# Side-chain replacements in an antibody Fv facing an Ig-like domain

The target was an Ig-like domain-containing protein, and the binder was an antibody Fv. All structures and binding outcomes described here were computed rather than measured. Residues are numbered sequentially along each chain, not by an antibody numbering scheme.

Target: MKRPVLLALALASPLLGGCRFNFVPLIPPATSVTLPTRITQAELKRAGEELRLSVTLDGRLEPGYLTVHWFDGSRDLGTDSVFLDAAKRTAELTLPAPAPGAYRAVLSFGGTVLRQVELYEVKP

Starting design: VH: QVQLQQPGAEVVKPGASVRLSCKASGYTYDYHKDNWVKQRPGQGLEWIGNIFDFFDAINHNEKFKSKATLTADTSSSTAYMQLSSLTSDDSAVYYCARLDLDINFLKYWGQGTTLTVSS VL: DVQMTQSPASLSVSVGETVTITCRASENVYRWRAWYQQKQGKSPQLLVYARDDQAAGVPSRFSGSGSGTQYSLKINSLQSEDFGSYYCQHSLMSLPTFGSGTKLEIK

Computed backbone of the complex, before any changes:
């Protein structure tokens, strides 16, 4: 007793006669694949009494705001925004920071957090 | 399109505590930073504190650090401020204001809750 | 703490006049500064922020200026709907402070 069934489903099918593929277009419709927005470079470094953040985005970039949330440890230091679009994909922002600290810059675009950049300045 | 809803009035007795609420709608960011502002009758604006819910970061005006406790419920998009040990000096209008994260300033304001502390 | 001094405390002016309100901070507040309008019985509304950008829907007669520790709000050709109170604000280090306010009244 056999119940071969299932599997075979293979489409093997025989299908049919193989005619099936004779009418399928050889070239599929063009599919637009746009890479998601992502940060390709982000660097936070000290320059004297300020911190400098450099950011570059790649992928699909609808016009929108790059937002930076600044921290020293758990202390919220404030927020900045820069408008970016396909023609302007880079930003440089500065933060007054005369004292060493455990600095973090949390980066978001269009309301979505993308990355955190850190600069821990702890020393003897 | 963003709206902050606050109860219109609260009446409480001296020595009690009260929790004021601020419910947001139409806000599209995944997180929010909310500020609380006091205004006594005929007086100016006085900042109380803020809370950045994603990071659990809270700042207070030192004047209010022991008076006000700030919390947030991200799932309901609601901010709260509890005022303790109420006196007549706490009678005021209390505004909530939410940061517009595209411009990073207080663009969205509630209509305020009028708190009256009386017996 | 950054202290804010706002002047004048009040102005009595006529429609069509130009007014300037000034705010002085005890230290540089950089771009973390703003101006708000509050009409009687209403919530404050943002007018000008950061590097003197206008908030959406704010008439062009409102303009900001200044740098460092002193900045100003100018209202050109004052309209009847402009009467009310005006507040400067800094938010340096995520610690907002409002100025004492300027009450703008009809002469």
């Amino acid at each position: 007793m056999k119940r071969p069934v299932l599997l075979a489903l293979a489409l093997a099918s025989p299908l049919l006669g193989g005619c099936r593929f004779n009418f399928v277009p050889l070239i599929p419709p063009a599919t637009s694949v746009t890479l998601p927005t992502r940060i390709t470079q982000a660097e936070l470094k000290r320059a004297g009494e300020e911190l400098r953040l450099s950011v570059t985005l790649d992928g699909r970039l609808e016009p929108g705001y790059l937002t930076v949330h600044w921290f020293d440890g758990s202390r919220d230091l404030g927020t900045d925004s820069v408008f970016l679009d396909a023609a302007k994909r880079t930003a440089e922002l500065t933060l007054p920071a005369p004292a060493p600290g455990a600095y973090r810059a949390v980066l978001s675009f269009g309301g979505t957090v993308l990355r955190q950049v850190e600069l821990y300045e702890v020393k003897p | 399109q963003v709206q902050l809803q606050q109860p219109g009035a609260e009446v409480v007795k001296p020595g009690a505590s009260v929790r004021l609420s601020c419910k947001a709608s139409g806000y599209t960011y995944d997180y929010h930073k909310d500020n609380w502002v006091k205004q006594r009758p005929g007086q100016g604006l006085e900042w109380i504190g803020n809370i950045f819910d994603f990071f659990d970061a809270i700042n207070h005006n030192e004047k209010f650090k022991s008076k006000a406790t700030l919390t947030a419920d991200t799932s309901s998009s609601t901010a709260y401020m509890q005022l303790s040990s109420l006196t007549s000096d706490d009678s005021a209008v209390y505004y909530c204001a939410r940061l517009d994260l595209d411009i990073n300033f207080l663009k969205y304001w509630g209509q305020g809750t009028t708190l009256t502390v009386s017996s | 703490d950054v202290q804010m001094t706002q002047s004048p405390a009040s102005l009595s002016v006529s429609v069509g006049e130009t007014v300037t309100i000034t705010c002085r901070a005890s230290e540089n507040v950089y771009r973390w500064r703003a101006w708000y309008q509050q009409k009687q019985g209403k919530s404050p509304q943002l007018l000008v922020y950061a590097r003197d950008d206008q908030a959406a829907g704010v008439p062009s007669r409102f303009s900001g200026s200044g740098s460092g520790t002193q900045y100003s709000l100018k209202i050109n050709s004052l309209q009847s709907e402009d009467f009310g109170s005006y507040y400067c604000q800094h938010s340096l280090m995520s610690l907002p402070t409002f100025g004492s306010g300027t009450k703008l009244e009809i002469k």

The Fv lay across a face made mostly of β-strands. Heavy-chain CDR-H1 and CDR-H2 covered target H69, F71 and the G110–G111 loop, while CDR-H3 met Y65, T67 and T79–S81. The light chain ran along target D76–D80 and T94–P96. Each design was compared with the template, the best design up to that point.

## Heavy-chain Y31N/I58T

In CDR-H1, Y31 hydrogen-bonded to target H69 and S108 and rested against H69 and V113. I58 made no lasting contact. With Y31N/I58T, the predicted complex seemed more loosely bound. The shorter N31 only grazed target S108 and V113, which may have contributed, although the two replacements were not separated here.

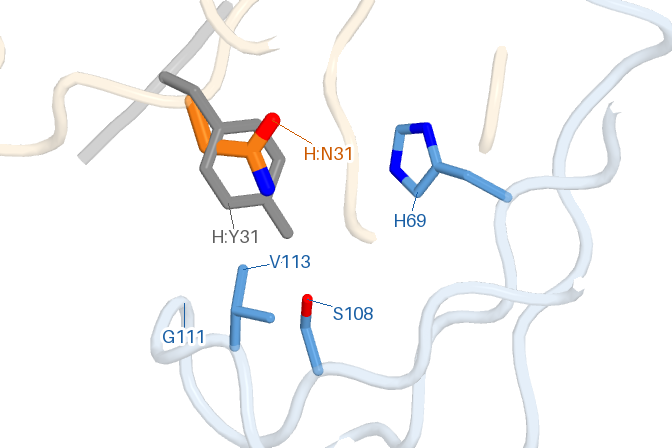
Heavy-chain Y31N near target H69, S108 and V113, with the old side chain gray, the new one orange and target residues blue. The close-ups each come from a single predicted structure, whose polar contacts are dashed; the text follows the consensus of the predictions, so the two can differ.

## Heavy-chain N104D with light-chain R31Y/S94A

Heavy-chain N104 hydrogen-bonded to target S81 and the D80 backbone. Light-chain R31 formed a salt bridge with target D80, and S94 a hydrogen bond with D76. The predicted verdict was much worse. No reliable binding mode emerged. Removing partners of both aspartates while adding a negative charge nearby plausibly mismatched this acidic stretch.

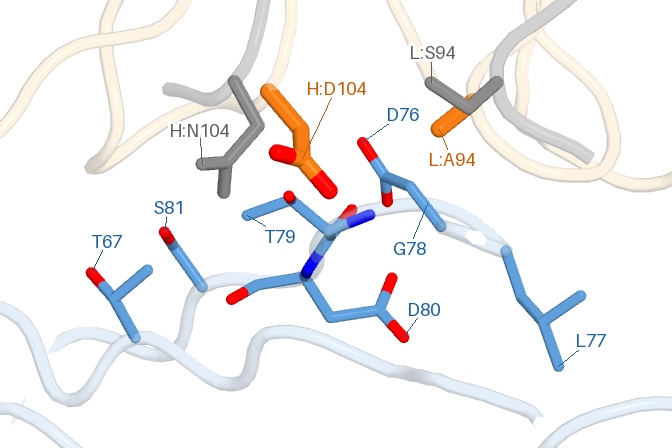
Heavy-chain N104D and light-chain S94A, overlaid on the earlier pose near target D76, D80 and S81.

## Heavy-chain Y29F/D102E/N104L

Y29 lay on target G110 and G111, D102 on Y65, and N104 on T79 and D80. By prediction, this variant might well bind less tightly than the template. Its placement was uncertain, so the loss could not be traced to any contact.

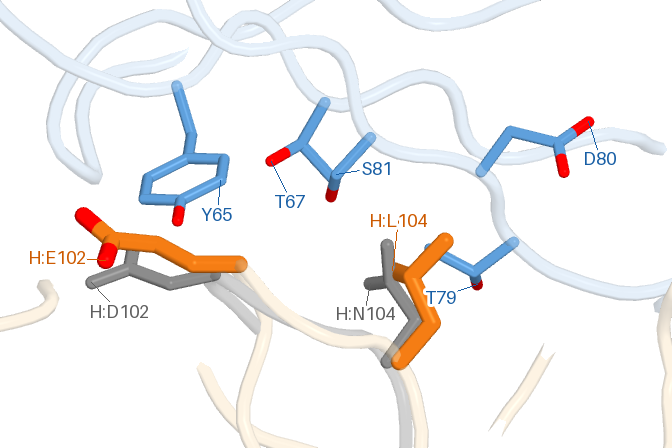
Heavy-chain D102E/N104L, overlaid on the earlier pose near target Y65, T79 and D80.

## Heavy-chain F52I/L101D/N104S

F52 leaned on target H69 and F71, the L101 backbone hydrogen-bonded to T67 and S81, and N104 met T79–S81. With all three replaced, the binder's hold was expected to loosen greatly. No dependable pose was found. Losing an aromatic ring and adding a carboxylate near an acidic strand were both possible causes.

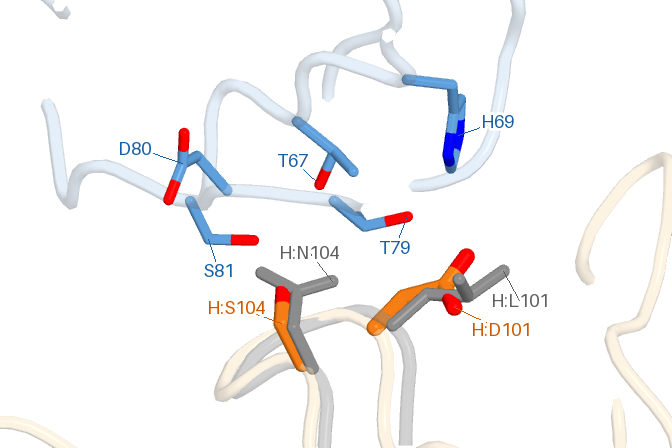
Heavy-chain L101D/N104S, overlaid on the earlier pose near target T67, D80 and S81.

## Heavy-chain Y31E/N104Q

Y31 and N104 engaged separate patches, around target H69 and S81 respectively. The Y31E/N104Q form was predicted to grip far less tightly. It could not be placed with confidence, and disturbing both patches at once may have been too much.

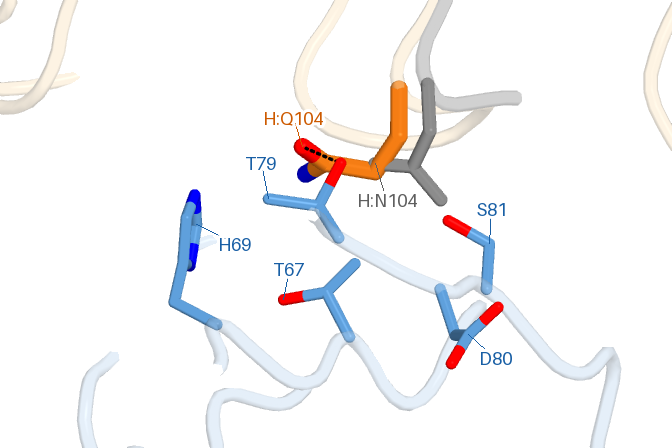
Heavy-chain N104Q near target T79, D80 and S81.

## Heavy-chain F105A with light-chain P96F

Neither residue, in CDR-H3 and CDR-L3 respectively, touched the target consistently. With both replacements, the modelled complex seemed more tightly bound, and this design became the template.

The new residues also stayed clear of the target. Elsewhere, heavy-chain Y31 gained packing on target S108 and light-chain S94 a hydrogen bond to the D76 backbone, while heavy-chain L101 lost its backbone hydrogen bonds. The benefit was presumably indirect, perhaps through altered packing between the loops.

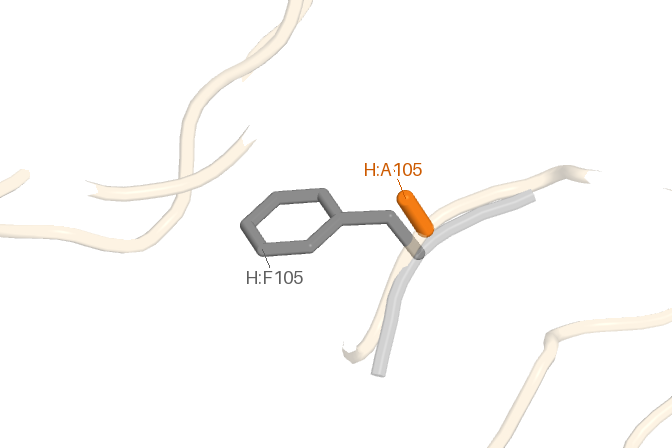
Heavy-chain F105A, with no target residue close enough to be drawn.

## Heavy-chain N104I

N104 now lay against target T79 and hydrogen-bonded to its backbone. In a word, the prediction for N104I was better, and the replacement was carried forward.

I104 packed across target T79, D80 and S81. Heavy-chain D30 gained a hydrogen bond to target T112, and L101 recovered its bond to T67. A β-branched, nonpolar side chain apparently covered this strand well enough to outweigh the lost amide. The earlier leucine had come with other replacements on another template, so it offered no clean comparison.

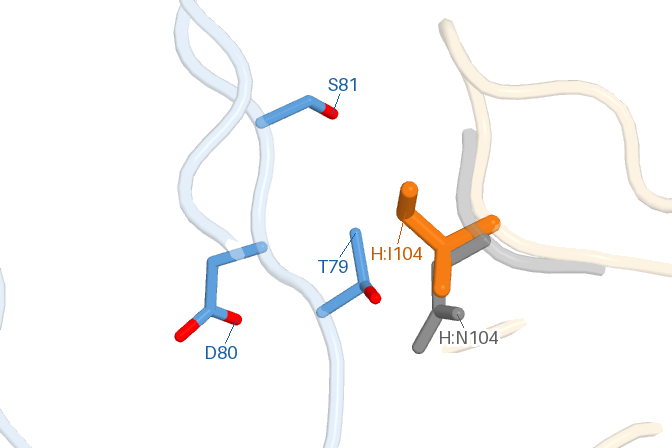
Heavy-chain N104I against target T79, D80 and S81.

## Light-chain R31Y/W32E

In CDR-L1, R31 paired with target D80 and hydrogen-bonded to the T94 backbone. W32 covered G78 and hydrogen-bonded to the T79 backbone. Modelling suggested that this variant might well bind far less tightly than the template. It had no trustworthy pose. Removing a cation and adding an anion near target D80 probably turned attraction into repulsion.

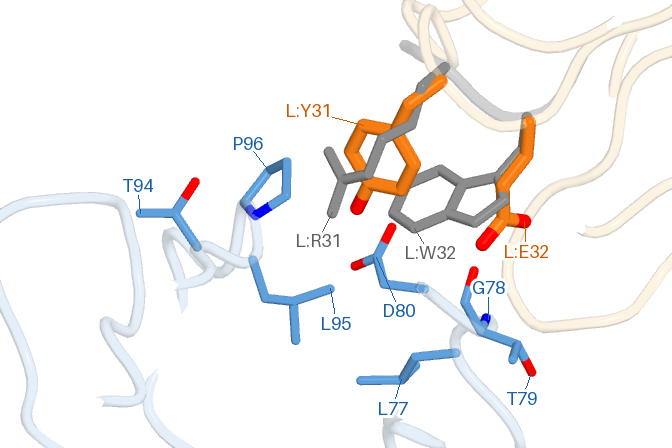
Light-chain R31Y/W32E, overlaid on the earlier pose near target T79, D80 and T94.

## Heavy-chain Y29F with light-chain W32K

Heavy-chain Y29 rested on the target's glycine pair, and light-chain W32 on G78 and the T79 backbone. With both replaced, the hold was expected to loosen. F29 kept the glycine contacts and K32 formed a salt bridge with target D80, but the pose shifted and heavy-chain D30, F54 and I104 lost contacts. The new ion pair apparently could not substitute for the indole's broad surface and hydrogen bond.

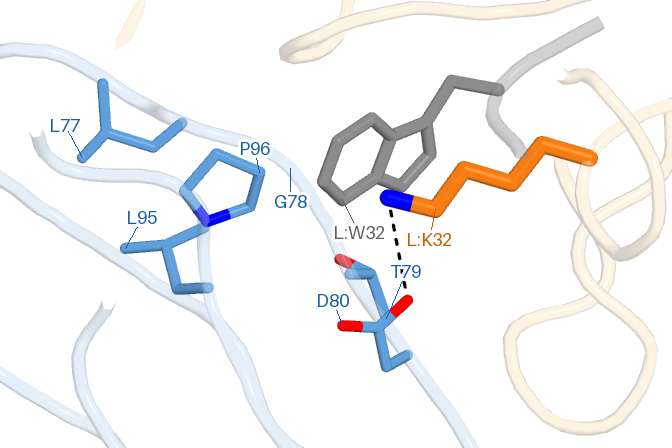
Light-chain W32K near target G78, T79 and D80.

## Heavy-chain Y31V/F54N/L101A

Y31 engaged target H69, S108, G111 and V113, F54 touched V113, and the L101 backbone bonded to T67. This form was predicted to grip much less tightly. It adopted a different pose, with V31 and N54 off the target and A101 on T79 and D80. Shrinking three large side chains together probably removed too much supporting surface.

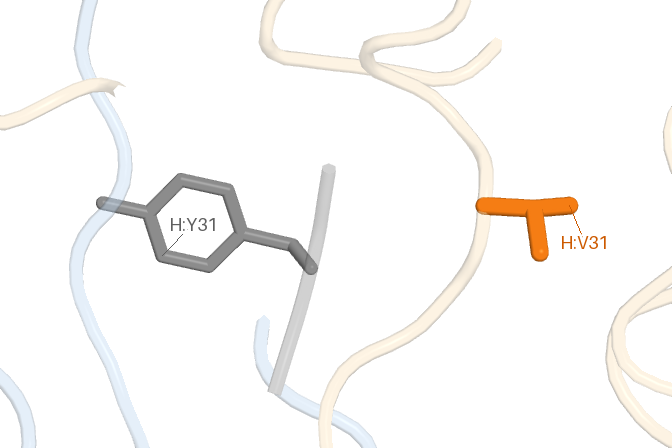
Heavy-chain Y31V, with the old binder overlaid on the new pose and no target residue close enough to be drawn.

## Heavy-chain Y31N

Y31, with its hydrogen bonds to target H69 and S108, was now replaced alone. With Y31N, the computed complex seemed about as tightly bound, and the template was kept. N31 merely brushed the target, but heavy-chain L101 gained packing on target H69 and light-chain M93 on target P96, perhaps in compensation. Despite its many contacts, the tyrosine appeared dispensable in this template.

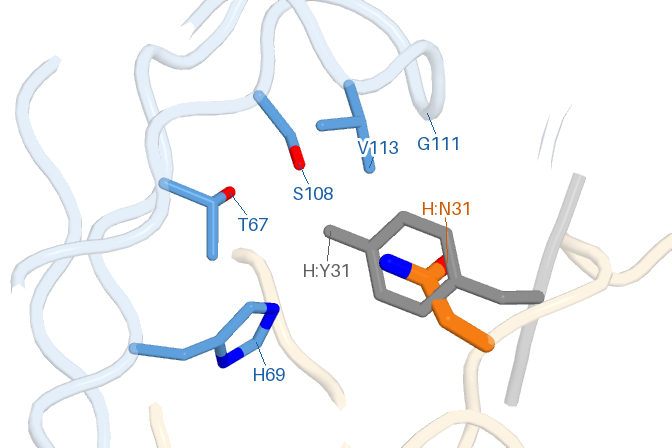
Heavy-chain Y31N near target H69, S108 and G111.

## Heavy-chain Y29F/F54L/F55L

Y29 met target G110 and G111, F54 met V113, and F55 met H69, F71 and V106. The predicted effect was roughly neutral, and the template stood. F29 retained its contacts, L54 moved onto H69, F71 and V106, and L55 kept F71. This patch seemed to accept aliphatic as well as aromatic cover.

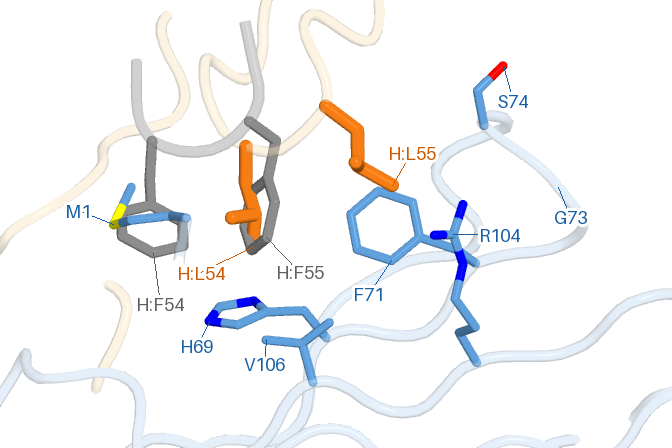
Heavy-chain F54L/F55L near target H69, F71 and V106.

## Heavy-chain Y29F/L101Y/D102Y

Y29 covered the target's glycines, L101 and D102 made backbone hydrogen bonds to T67 and S81, and D102 touched Y65. By prediction, this variant might well bind less tightly than the template. Y101 spread over target T67, H69 and T79, and Y102 preserved the old contacts, but heavy-chain D30 and Y31 each lost a hydrogen bond. The added bulk may have displaced neighboring residues.

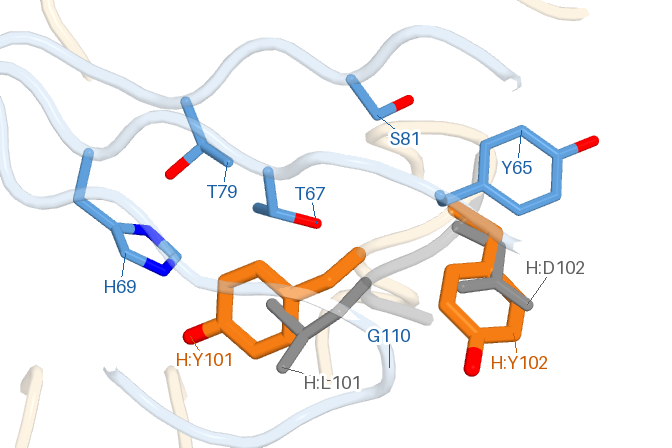
Heavy-chain L101Y/D102Y near target Y65, T67, H69 and S81.

## Heavy-chain D102E

D102 packed against target Y65, with its backbone bonded to S81. With D102E alone, the hold was expected to stay about the same, and the template remained. E102 kept both interactions, as might be expected when the hydrogen bond does not depend on side-chain length.

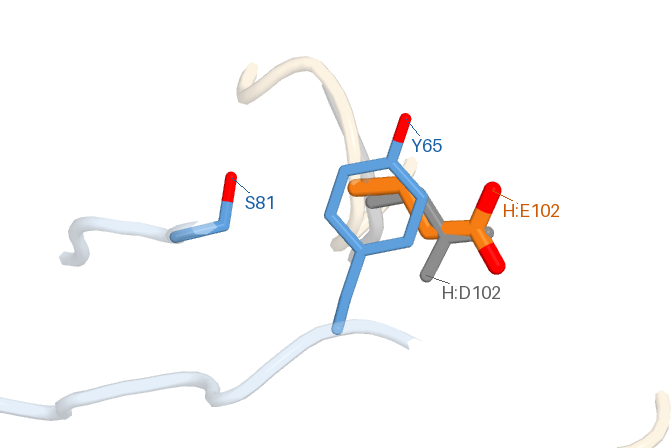
Heavy-chain D102E beside target Y65 and S81.

## Light-chain S94L

In CDR-L3, S94 sat against target D76 and hydrogen-bonded to it. The S94L form was predicted to grip far less tightly. No convincing pose remained. Leucine has no hydroxyl to offer a carboxylate, and its bulk probably crowded a site suited to a small polar residue.

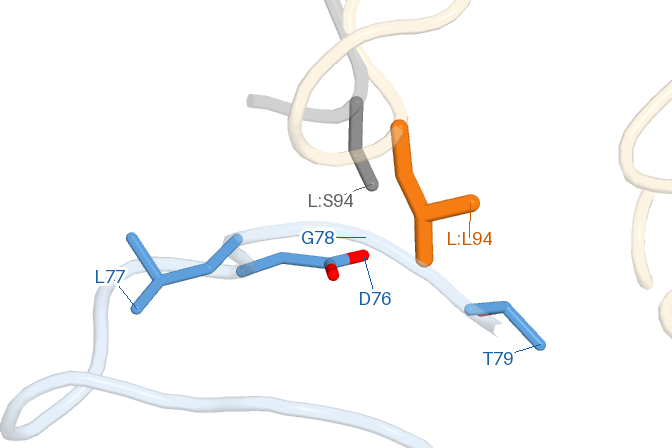
Light-chain S94L, overlaid on the earlier pose near target D76 and L77.

## Heavy-chain K33I/F55L with light-chain L92K

Heavy-chain K33 formed a salt bridge with target D76, and F55 covered H69, F71 and V106. Light-chain L92 had no persistent contact. With these replacements, the predicted complex seemed more tightly bound, and the design became the template.

I33 barely reached target H69, L55 kept only F71, and K92 stayed off the target. Heavy-chain N59 gained a hydrogen bond to target D76, possibly standing in for the lysine. The contacts did not clearly explain the gain, and no single replacement could be credited.

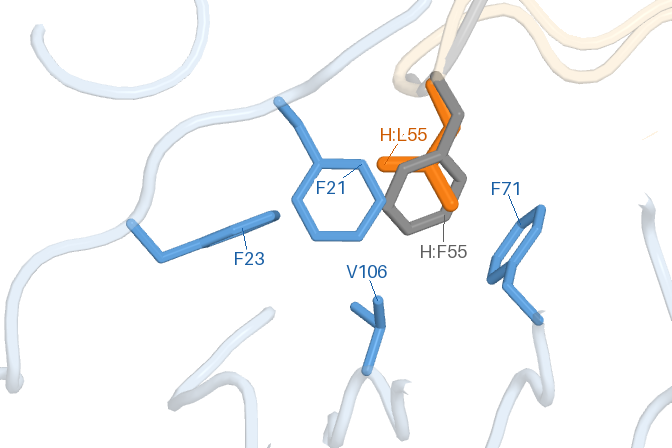
Heavy-chain F55L near target F71 and V106, with the old binder overlaid on the new pose.

## Heavy-chain D30R

D30 made a backbone-to-backbone hydrogen bond with target G111 and another hydrogen bond with T112. The predicted verdict on D30R was much worse. R30 made no stable contact, the pose shifted, and heavy-chain Y29 left the glycines for target Y65. A long cation apparently could not secure this loop as the short aspartate had.

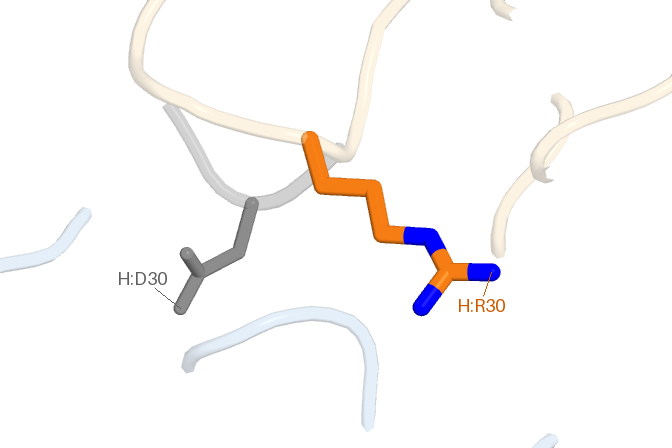
Heavy-chain D30R, with the old binder overlaid on the new pose and no target residue close enough to be drawn.

## The final design

The best design carried heavy-chain K33I/F55L/N104I/F105A and light-chain L92K/P96F. It was predicted to bind far better than the starting design, with a confidently modelled interface.

Final design: VH: QVQLQQPGAEVVKPGASVRLSCKASGYTYDYHIDNWVKQRPGQGLEWIGNIFDFLDAINHNEKFKSKATLTADTSSSTAYMQLSSLTSDDSAVYYCARLDLDIIALKYWGQGTTLTVSS VL: DVQMTQSPASLSVSVGETVTITCRASENVYRWRAWYQQKQGKSPQLLVYARDDQAAGVPSRFSGSGSGTQYSLKINSLQSEDFGSYYCQHSKMSLFTFGSGTKLEIK

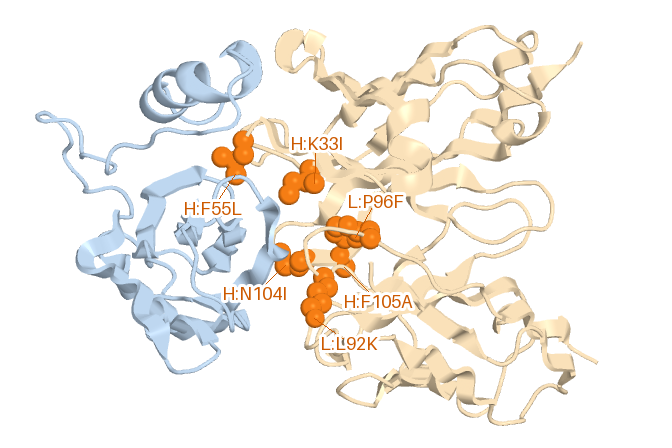
The whole final complex, with the target pale blue, the binder pale orange and side chains differing from the start as orange spheres.

## What the target wants

The predictions favored a small hydrogen-bonding residue at light-chain 94 for target D76, a short acceptor at heavy-chain 30 for target T112, and isoleucine at heavy-chain 104 over target T79–S81. Each preference rested on a single replacement. Evidence from combined replacements also favored light-chain R31 for target D80, W32 along the strand backbone, and nonpolar cover of target F71 from CDR-H2.

Heavy-chain 29 accepted either tyrosine or phenylalanine over the glycine loop in at least one combination, 31 tolerated asparagine in a later template, and 102 tolerated glutamate. The salt bridge from heavy-chain 33 was not required, and residues outside the interface also appeared to matter.

The predictions disfavored leucine at light-chain 94 and arginine at heavy-chain 30. Less certainly, they argued against new negative charge near target D80, paired tyrosines at heavy-chain 101 and 102, and shrinking several contact residues at once.